# Fitting an antibody to a charged, TNase-like surface

Arginines, acidic side chains and exposed hydrophobic groups lie close together on this site. A binder has to cover the greasy parts without stranding a charge away from both water and a partner. The target is a TNase-like domain-containing protein from the DPANN group, and the sequence may represent just one of its domains.

Target sequence: MRRKVKRVLDKDTFETYTKVNGSNFVRIDGMHGAELNTALGRKQRDQMKRKIQGKIVTVQPIGRSYGRVVAKVRHKRRLLR

The binder is an antibody Fv, with heavy (HC) and light (LC) chains each numbered sequentially.

Starting design: VH: EVQLVESGGGLVQPGGSLRLSCAASGFTVSSRAMHWVRQAPGKGLEWVAGIRLSKGTTYYADSVKGRFTISADTSKNTAYLQMNSLRAEDTAVYYCARQIDDDRYVLDYWGQGTLVTVSS VL: DIQMTQSPSSLSASVGDRVTITCRASQDVGYRLAWYQQKPGKAPKLLISWAFRLQSGVPSRFSGSGSGTDFTLTISSLQPEDFATYYCQQSYSRRLTFGQGTKVEIK

Structure prediction before any mutation:
């Protein structure tokens, strides 16, 4: 399904305007939670923000993780990893 | 329903030891990181220690490192805080709290607190 | 450690007032900020996570905003049950840190 990204919250989590399976919060499958208190973690978040915030992505739900939908996510037909 | 019940607080002399317990219900302590947060009388909140049992990780505030040990027992569904070499500045209400998920250091459920008084 | 600074330390307000509390982090925490309410003799209660996401059961008069280093908690129309102390907490680092608290009192 296609969803517009409202806000990128960190490198692997974003908010959509329209719910995905009951949640506006999507966790990108296949991305590990780098420690955000590191320069690398902040850089990765900022890179994801520049890539997808305000853009349309393809969301393929595969599960849930505590208030988030876990999904395979594509931008411009490329899987986000 | 998620509940956390602290116990083991009391009056102790400086240099003494005390063990706090946090009995959990409505979830398993191994499924979430667990934390201790304290509040000195009339003061704000101060994080003390955290444990993620499934990852075998523990971590401490600098003010208690080397003196306090956080642990958990899955068979009793209980988290613990062993407090050694207690000082007057350790006097506080100690809260046990559950972390909301693995990605966010947010505390979604708290116990009622147990008072620890360190006094001569 | 990440220092969290709240302002004001206390305020007096009447029922129906709009109340605004600010919180500043010493470094960029993104949206990883929580707000808690604490009433005398009680444990803190989680109000907001992700800087703006209301926890289930929290009245809609509470709202959060901000990202990075500057954050705001707003109560649009203060109710009698809202007189309490409010804490912000950065949820970015595993070494959790809280603001010093803001006491909201009856005028």
């Amino acid at each position: 399904m296609r969803r517009k990204v409202k806000r990128v919250l960190d490198k692997d989590t974003f908010e959509t305007y329209t719910k995905v399976n009951g949640s506006n919060f999507v966790r990108i499958d296949g991305m590990h939670g780098a420690e955000l208190n590191t320069a690398l973690g902040r850089k990765q978040r900022d890179q994801m923000k520049r890539k997808i915030q305000g853009k349309i992505v393809t969301v393929q739900p595969i599960g849930r993780s505590y208030g988030r939908v876990v999904a395979k996510v594509r931008h411009k037909r490329r899987l986000l990893r | 329903e998620v509940q956390l019940v602290e116990s083991g607080g009391g009056l102790v002399q400086p240099g003494g030891s005390l063990r706090l317990s946090c009995a959990a219900s409505g979830f398993t302590v191994s499924s979430r990181a667990m934390h201790w947060v304290r509040q000195a009388p009339g003061k704000g909140l101060e994080w003390v220690a955290g444990i993620r049992l499934s990852k075998g990780t523990t971590y401490y505030a600098d003010s208690v490192k080397g003196r306090f040990t956080i642990s958990a027992d899955t068979s009793k569904n209980t988290a613990y805080l062993q407090m050694n070499s207690l000082r007057a500045e350790d006097t506080a209400v100690y809260y046990c709290a559950r972390q909301i998920d693995d990605d966010r250091y947010v505390l979604d459920y708290w116990g009622q607190g147990t008072l620890v008084t360190v006094s001569s | 450690d990440i220092q969290m600074t709240q302002s004001p330390s206390s305020l007096s307000a009447s029922v129906g007032d709009r109340v605004t509390i600010t919180c500043r982090a010493s470094q960029d925490v993104g949206y990883r900020l929580a707000w808690y309410q604490q009433k005398p003799g009680k444990a803190p209660k989680l109000l907001i996570s992700w800087a703006f996401r209301l926890q289930s059961g929290v009245p809609s008069r509470f709202s959060g905003s901000g990202s990075g280093t500057d954050f705001t908690l707003t109560i649009s129309s203060l109710q009698p049950e809202d007189f309490a102390t409010y804490y912000c907490q950065q949820s970015y680092s595993r070494r959790l840190t809280f603001g010093q608290g803001t006491k909201v009192e009856i005028k």

Every structure and binding effect here is a computed, presumably reasonable guess, and none has been measured. Each variant is built on and compared with the parent sequence, meaning the best design up to that point.

## The CDR3 loops and their neighbors

Q: What does LC Arg94→Pro do?

A: Predicted affinity stays about the same, so the parent sequence is unchanged. Neither side chain at this CDR3 position keeps a stable hold on the target, which may be why removing a charge and stiffening the backbone matters so little.

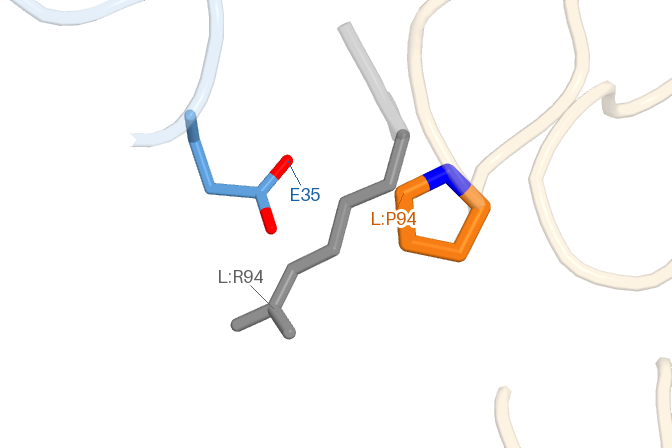
LC Arg94→Pro near target Glu35, with the old side chain gray, the new one orange and target residues blue. Dashes in these pictures mark polar contacts in a single prediction; only those that persist from model to model count as bonds in the text.

Q: How about HC Ile100→Val / LC Leu96→Ile?

A: This pair is expected to enhance affinity, and both mutations enter the parent sequence. Valine rests against target Tyr66 as isoleucine does, while LC position 96 makes no lasting contact either way. The contacts don't explain the gain, and neither mutation can be credited alone.

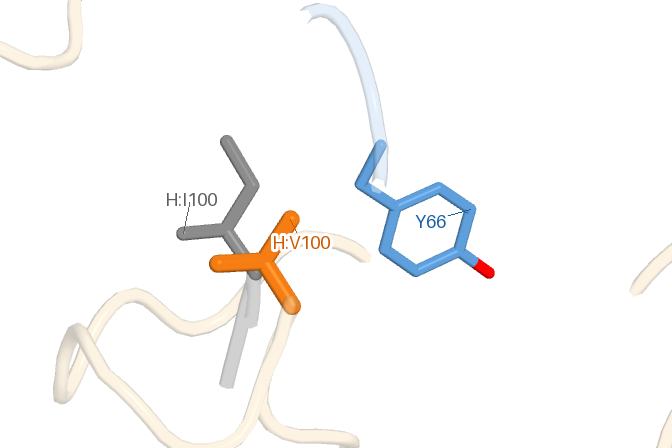
HC Ile100→Val beside target Tyr66.

Q: What happens with HC Asp103→Glu / LC Tyr31→Arg?

A: The variant is expected to reduce affinity sharply, and it cannot be placed reliably on the target. In the parent sequence, HC Asp103 forms a salt bridge with target Arg68 while sitting near the like-charged Asp12. LC Tyr31, in CDR1, covers target Arg7 and Leu9. A longer acid could upset the first arrangement, and a positive charge beside Arg7 could spoil the second.

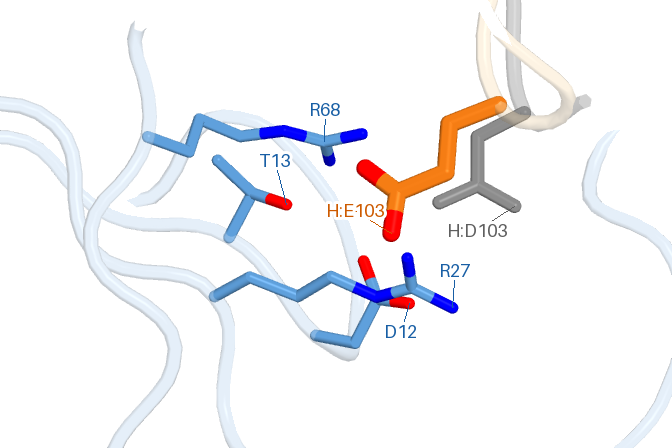
HC Asp103→Glu overlaid on the earlier pose, with target Asp12, Thr13, Arg27 and Arg68.

## The CDR1 and CDR2 loops

Q: What is the effect of LC Tyr31→Gly / LC Phe52→Trp?

A: A large drop in affinity is predicted, again without a trustworthy pose. The original rings share target Arg7 and Leu9, and LC Phe52, in CDR2, also reaches Glu15 and Phe25. Glycine removes one ring and tryptophan enlarges the other, so lost coverage, crowding or both could be responsible.

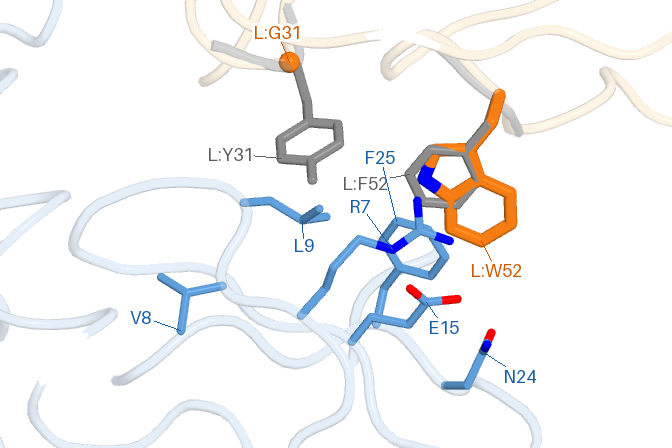
LC Tyr31→Gly / LC Phe52→Trp overlaid on the earlier pose, with target Arg7, Leu9, Glu15 and Phe25.

Q: And LC Asp28→Pro?

A: On its own, this mutation is expected to reduce affinity greatly, leaving the binding geometry uncertain. LC Asp28 lies against Arg42 and pairs with Arg45, both on a target helix. Proline cannot form that salt bridge, and it may also distort CDR1.

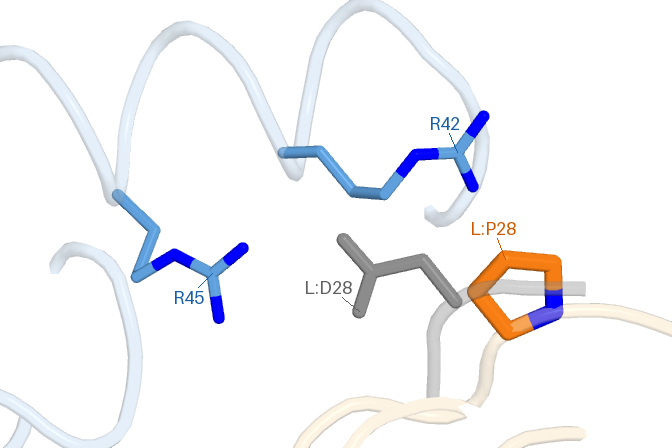
LC Asp28→Pro with target Arg42 and Arg45.

Q: What about LC Gln27→Glu, one residue along?

A: It is expected to enhance affinity and joins the parent sequence. Glutamine has no persistent partner, whereas the similarly sized glutamate forms a salt bridge with target Arg42. The backbone of LC Asp28 gains a hydrogen bond to that arginine too. A second acid appears to suit this positively charged helix.

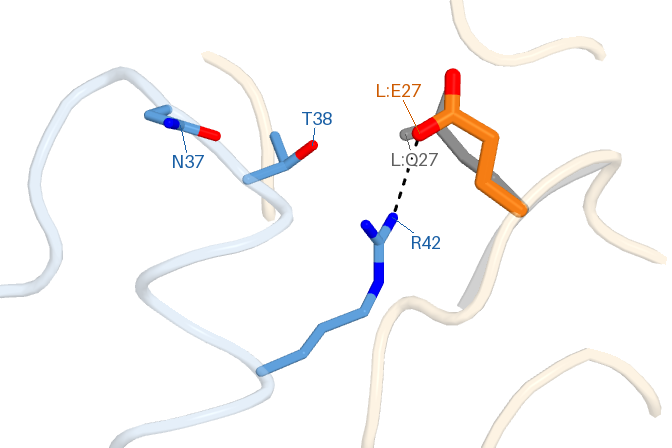
LC Gln27→Glu with target Asn37, Thr38 and Arg42.

Q: How does HC Ser31→Asn compare?

A: Expected affinity is essentially unchanged, and the serine stays. Neither small polar residue engages the target from this spot in CDR1.

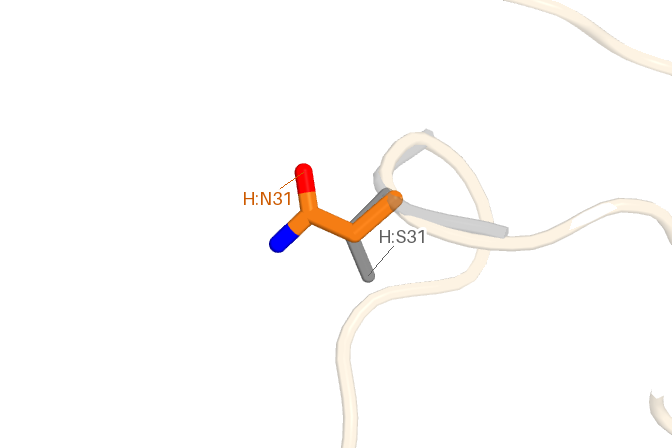
HC Ser31→Asn, with no target residue near enough to draw.

Q: What follows from LC Arg53→Phe?

A: The prediction is much weaker binding. This CDR2 arginine lies along target Phe25 and Gly67 and hydrogen-bonds to the Gly67 backbone. Phenylalanine still touches Gly67 but loses both the bond and Phe25. Nearby, LC Trp50 lets go of target Phe25 and LC Phe52 of Glu15, suggesting that the disturbance spreads through the loop.

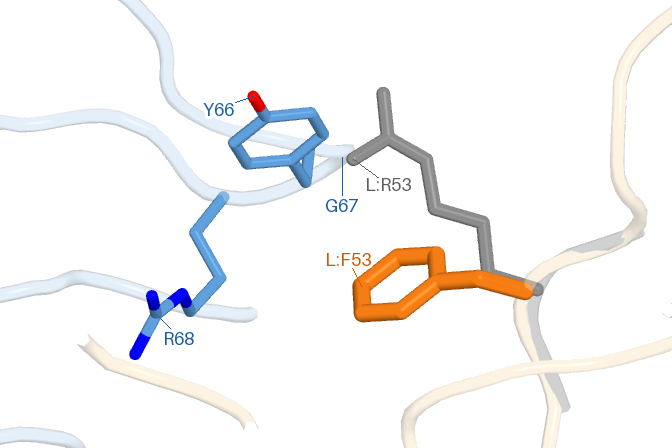
LC Arg53→Phe with target Tyr66, Gly67 and Arg68, the old binder overlaid on the new pose.

## Around the target's arginines

Q: What does HC Asp103→Ser / LC Tyr92→Phe change?

A: Predicted affinity holds roughly level, and the pair is not adopted. In the parent sequence, HC Asp103 now bridges to target Arg27 and Arg68. Serine hydrogen-bonds to Arg68 and removes the like-charge encounter with Asp12, while HC Asp102 takes over the Arg27 pairing.

At LC position 92, phenylalanine gives up tyrosine's hydrogen bonds to the backbone of target Thr38 and Arg42, but its ring sits against both residues. Losses and gains may cancel.

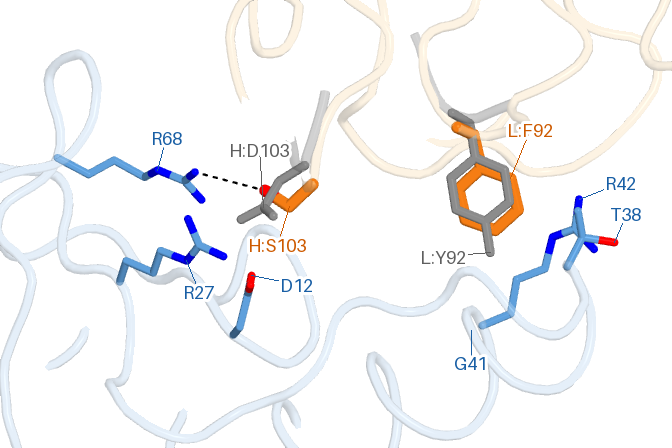
HC Asp103→Ser / LC Tyr92→Phe with target Asp12, Arg27, Thr38, Arg42 and Arg68.

Q: What about LC Glu27→Thr?

A: This is expected to reduce affinity, so glutamate remains. The short, neutral threonine loses the salt bridge to target Arg42, and the backbone bond from LC Asp28 goes with it. A new contact between LC Arg32 and target Leu36 evidently doesn't compensate. Like the glutamine comparison, this points to the value of a negative charge here.

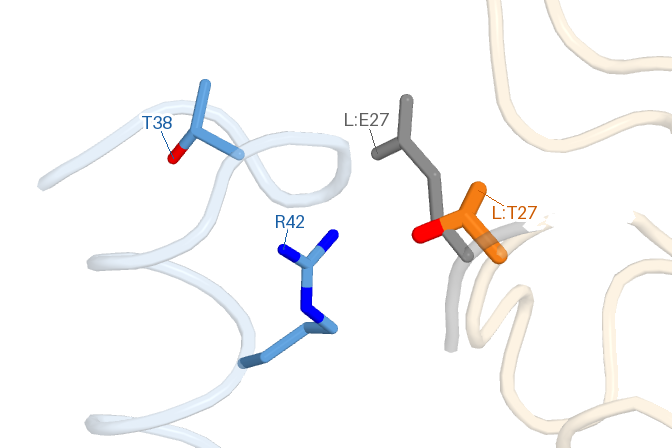
LC Glu27→Thr with target Thr38 and Arg42.

## The strand surface around target Asp10 and Phe25

Q: How does LC Arg53→Gln fare?

A: Affinity is expected to fall. Glutamine stays against target Phe25 but no longer touches or hydrogen-bonds to Gly67, perhaps because it is too short. At target Tyr66, LC Gln55 gains a hydrogen bond and HC Arg32 loses contact.

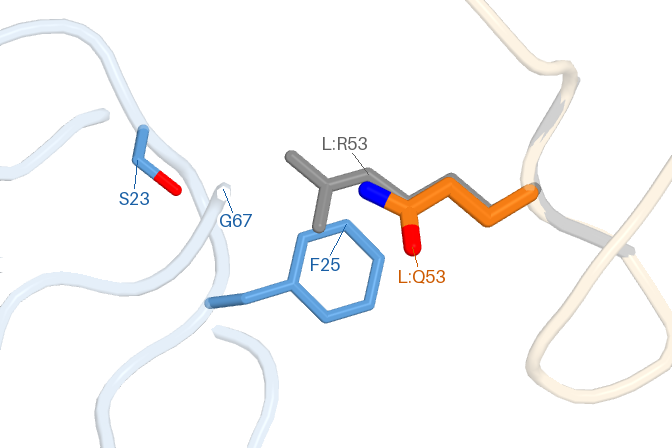
LC Arg53→Gln with target Ser23, Phe25 and Gly67.

Q: And LC Arg32→Lys?

A: This mutation is expected to enhance affinity greatly, and it passes into the parent sequence. Both residues form a salt bridge from CDR1 to target Asp10, but lysine also nestles against it. Its compact charged tip may fit better than arginine's broad, flat one.

Here too, LC Gln55 gains a bond to target Tyr66 as HC Arg32 leaves it. That exchange also accompanies the less favorable LC Arg53→Gln, so it is unlikely to explain the gain by itself.

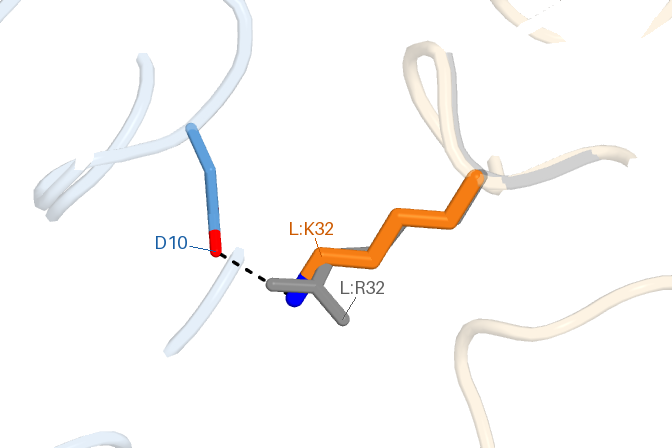
LC Arg32→Lys facing target Asp10.

Q: What comes of LC Phe52→Leu / LC Arg53→Lys?

A: Together they are expected to reduce affinity. Leucine keeps target Arg7 and Phe25 but misses Leu9 and Glu15. Lysine preserves the charge and the contacts with Phe25 and Gly67, yet lacks the backbone hydrogen bond. Either loss could matter, despite LC Trp50 newly touching target Arg68.

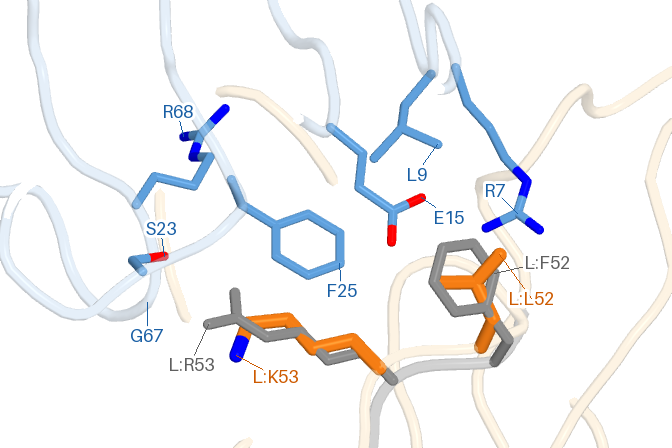
LC Phe52→Leu / LC Arg53→Lys with target Arg7, Leu9, Glu15, Phe25 and Gly67.

Q: What is the result of LC Lys32→Asn / LC Trp50→Gln?

A: Modelled binding becomes far weaker. Asparagine only grazes target Asp10, with no salt bridge. The CDR2 tryptophan spans target Leu9, Asp10, Thr13 and Phe25, whereas glutamine just brushes Leu9 and Thr13. Contacts also rearrange around target Tyr66, Gly67 and Arg68. A charge pair and a broad ring vanish together, so their contributions can't be separated.

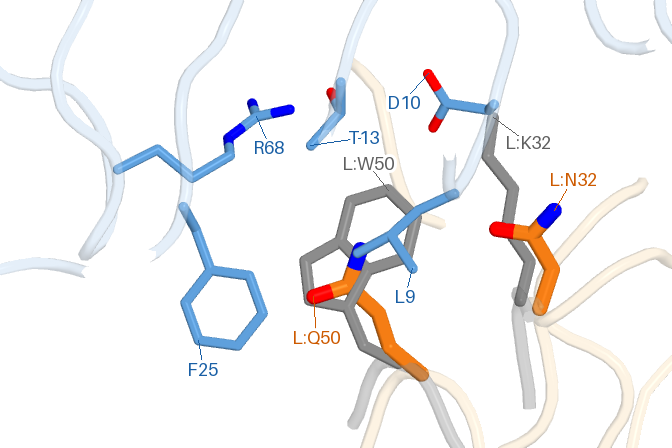
LC Lys32→Asn / LC Trp50→Gln with target Leu9, Asp10, Thr13 and Phe25.

## From the target helix across to the Tyr66 loop

Q: What does LC Tyr92→Gln / LC Arg94→Gly do?

A: It is expected to reduce affinity substantially. Glutamine merely skims target Glu35 and Thr38, giving up tyrosine's packing and backbone bonds at Thr38 and Arg42. Glycine drops the contact that LC Arg94 now makes with target Leu36. Elsewhere, LC Glu27 loses target Arg42, LC Trp50 loses Phe25 and HC Asp108 loses Tyr66.

Earlier variants tolerate Phe92 and Pro94, which makes the missing aromatic ring a plausible cause, though glycine's flexibility could contribute.

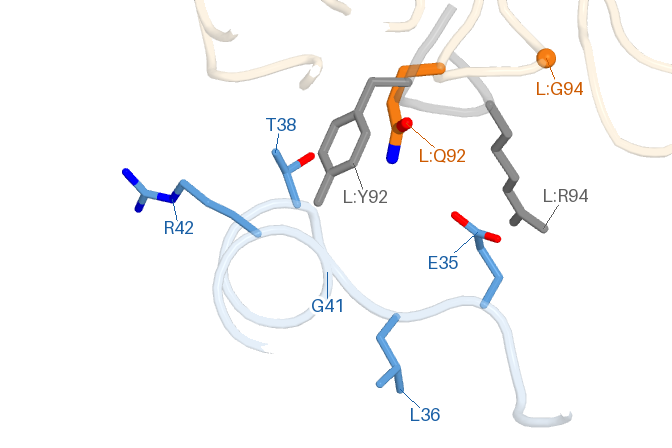
LC Tyr92→Gln / LC Arg94→Gly with target Glu35, Leu36, Thr38 and Arg42.

Q: How about HC Asp101→Tyr / LC Asp28→Gly?

A: Expected affinity falls steeply, and no dependable pose emerges. The mutations remove the acids that pair with target Arg68 and Arg45, respectively. This fits the proline result at LC position 28, but leaves the separate importance of HC Asp101 unresolved.

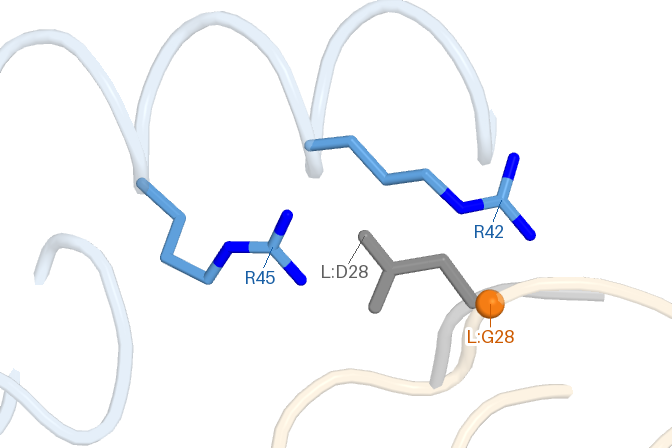
LC Asp28→Gly overlaid on the earlier pose, with target Arg42 and Arg45.

Q: What happens with LC Arg53→Asn?

A: A large loss of affinity is predicted. Asparagine touches target Phe25 but falls short of Gly67. At target Tyr66, HC Arg32 and Asp101 move in as HC Asp108 and LC Gln55 lose their contacts. Phenylalanine, glutamine, lysine and asparagine all lack arginine's bond to the Gly67 backbone, suggesting that its reach and hydrogen-bonding tip both matter.

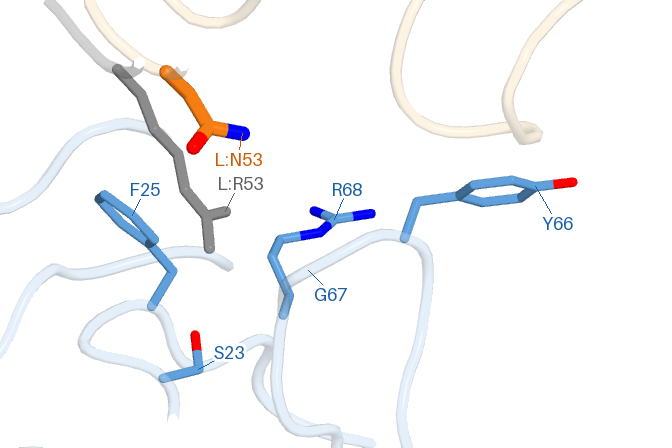
LC Arg53→Asn with target Phe25, Tyr66, Gly67 and Arg68.

Q: And HC Tyr105→Asp / LC Phe52→Trp?

A: The pair is expected to reduce affinity severely, with no convincing placement on the target. HC Tyr105 has no regular target partner, though it might support CDR3. LC Phe52 sits among target Arg7, Leu9, Glu15 and Phe25. Both variants containing Trp52 fare badly, which hints at crowding, but neither tests it alone.

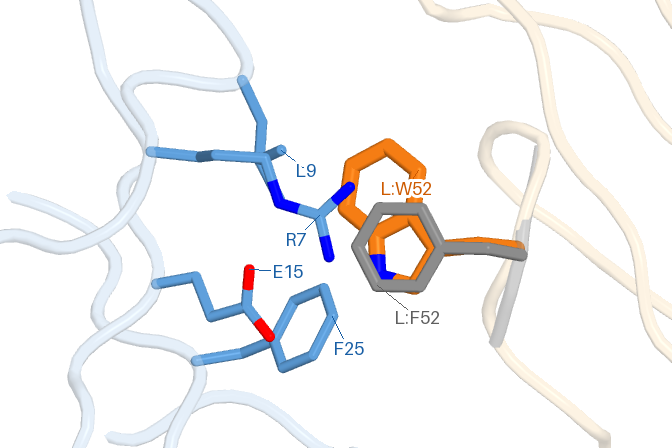
LC Phe52→Trp overlaid on the earlier pose, with target Arg7, Leu9, Glu15 and Phe25.

## What this target wants

The best design carries HC Ile100→Val / LC Gln27→Glu / LC Arg32→Lys / LC Leu96→Ile. Its interface is modelled with confidence, and its expected affinity is far above that of the starting design.

Final design: VH: EVQLVESGGGLVQPGGSLRLSCAASGFTVSSRAMHWVRQAPGKGLEWVAGIRLSKGTTYYADSVKGRFTISADTSKNTAYLQMNSLRAEDTAVYYCARQVDDDRYVLDYWGQGTLVTVSS VL: DIQMTQSPSSLSASVGDRVTITCRASEDVGYKLAWYQQKPGKAPKLLISWAFRLQSGVPSRFSGSGSGTDFTLTISSLQPEDFATYYCQQSYSRRITFGQGTKVEIK

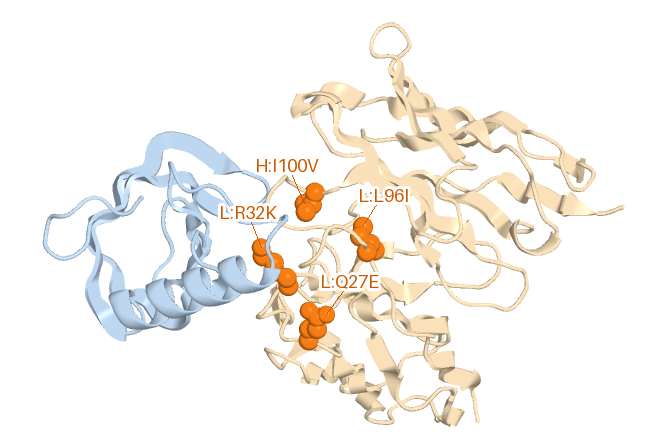
The final complex, with the target pale blue, the binder pale orange and side chains that differ from the start as orange spheres.

The predictions favor acids at LC positions 27 and 28, facing target Arg42 and Arg45, and lysine at LC position 32, against target Asp10. They also favor arginine at LC position 53, which lies along target Phe25 and bonds to the Gly67 backbone.

Aromatic coverage appears important too, though that evidence comes from paired mutations. LC Tyr31, Trp50 and Phe52 cover the surface around target Leu9 and Phe25, and either tyrosine or phenylalanine seems to serve at LC position 92, against the helix. On the heavy chain, Val100 meets target Tyr66 and Asp101 pairs with Arg68, while position 103 may get by with a small hydrogen-bonding residue.

The predictions argue against neutralizing the LC CDR1 charges, replacing LC Arg53 or stripping away the aromatic rings, and, more tentatively, against resizing LC Phe52.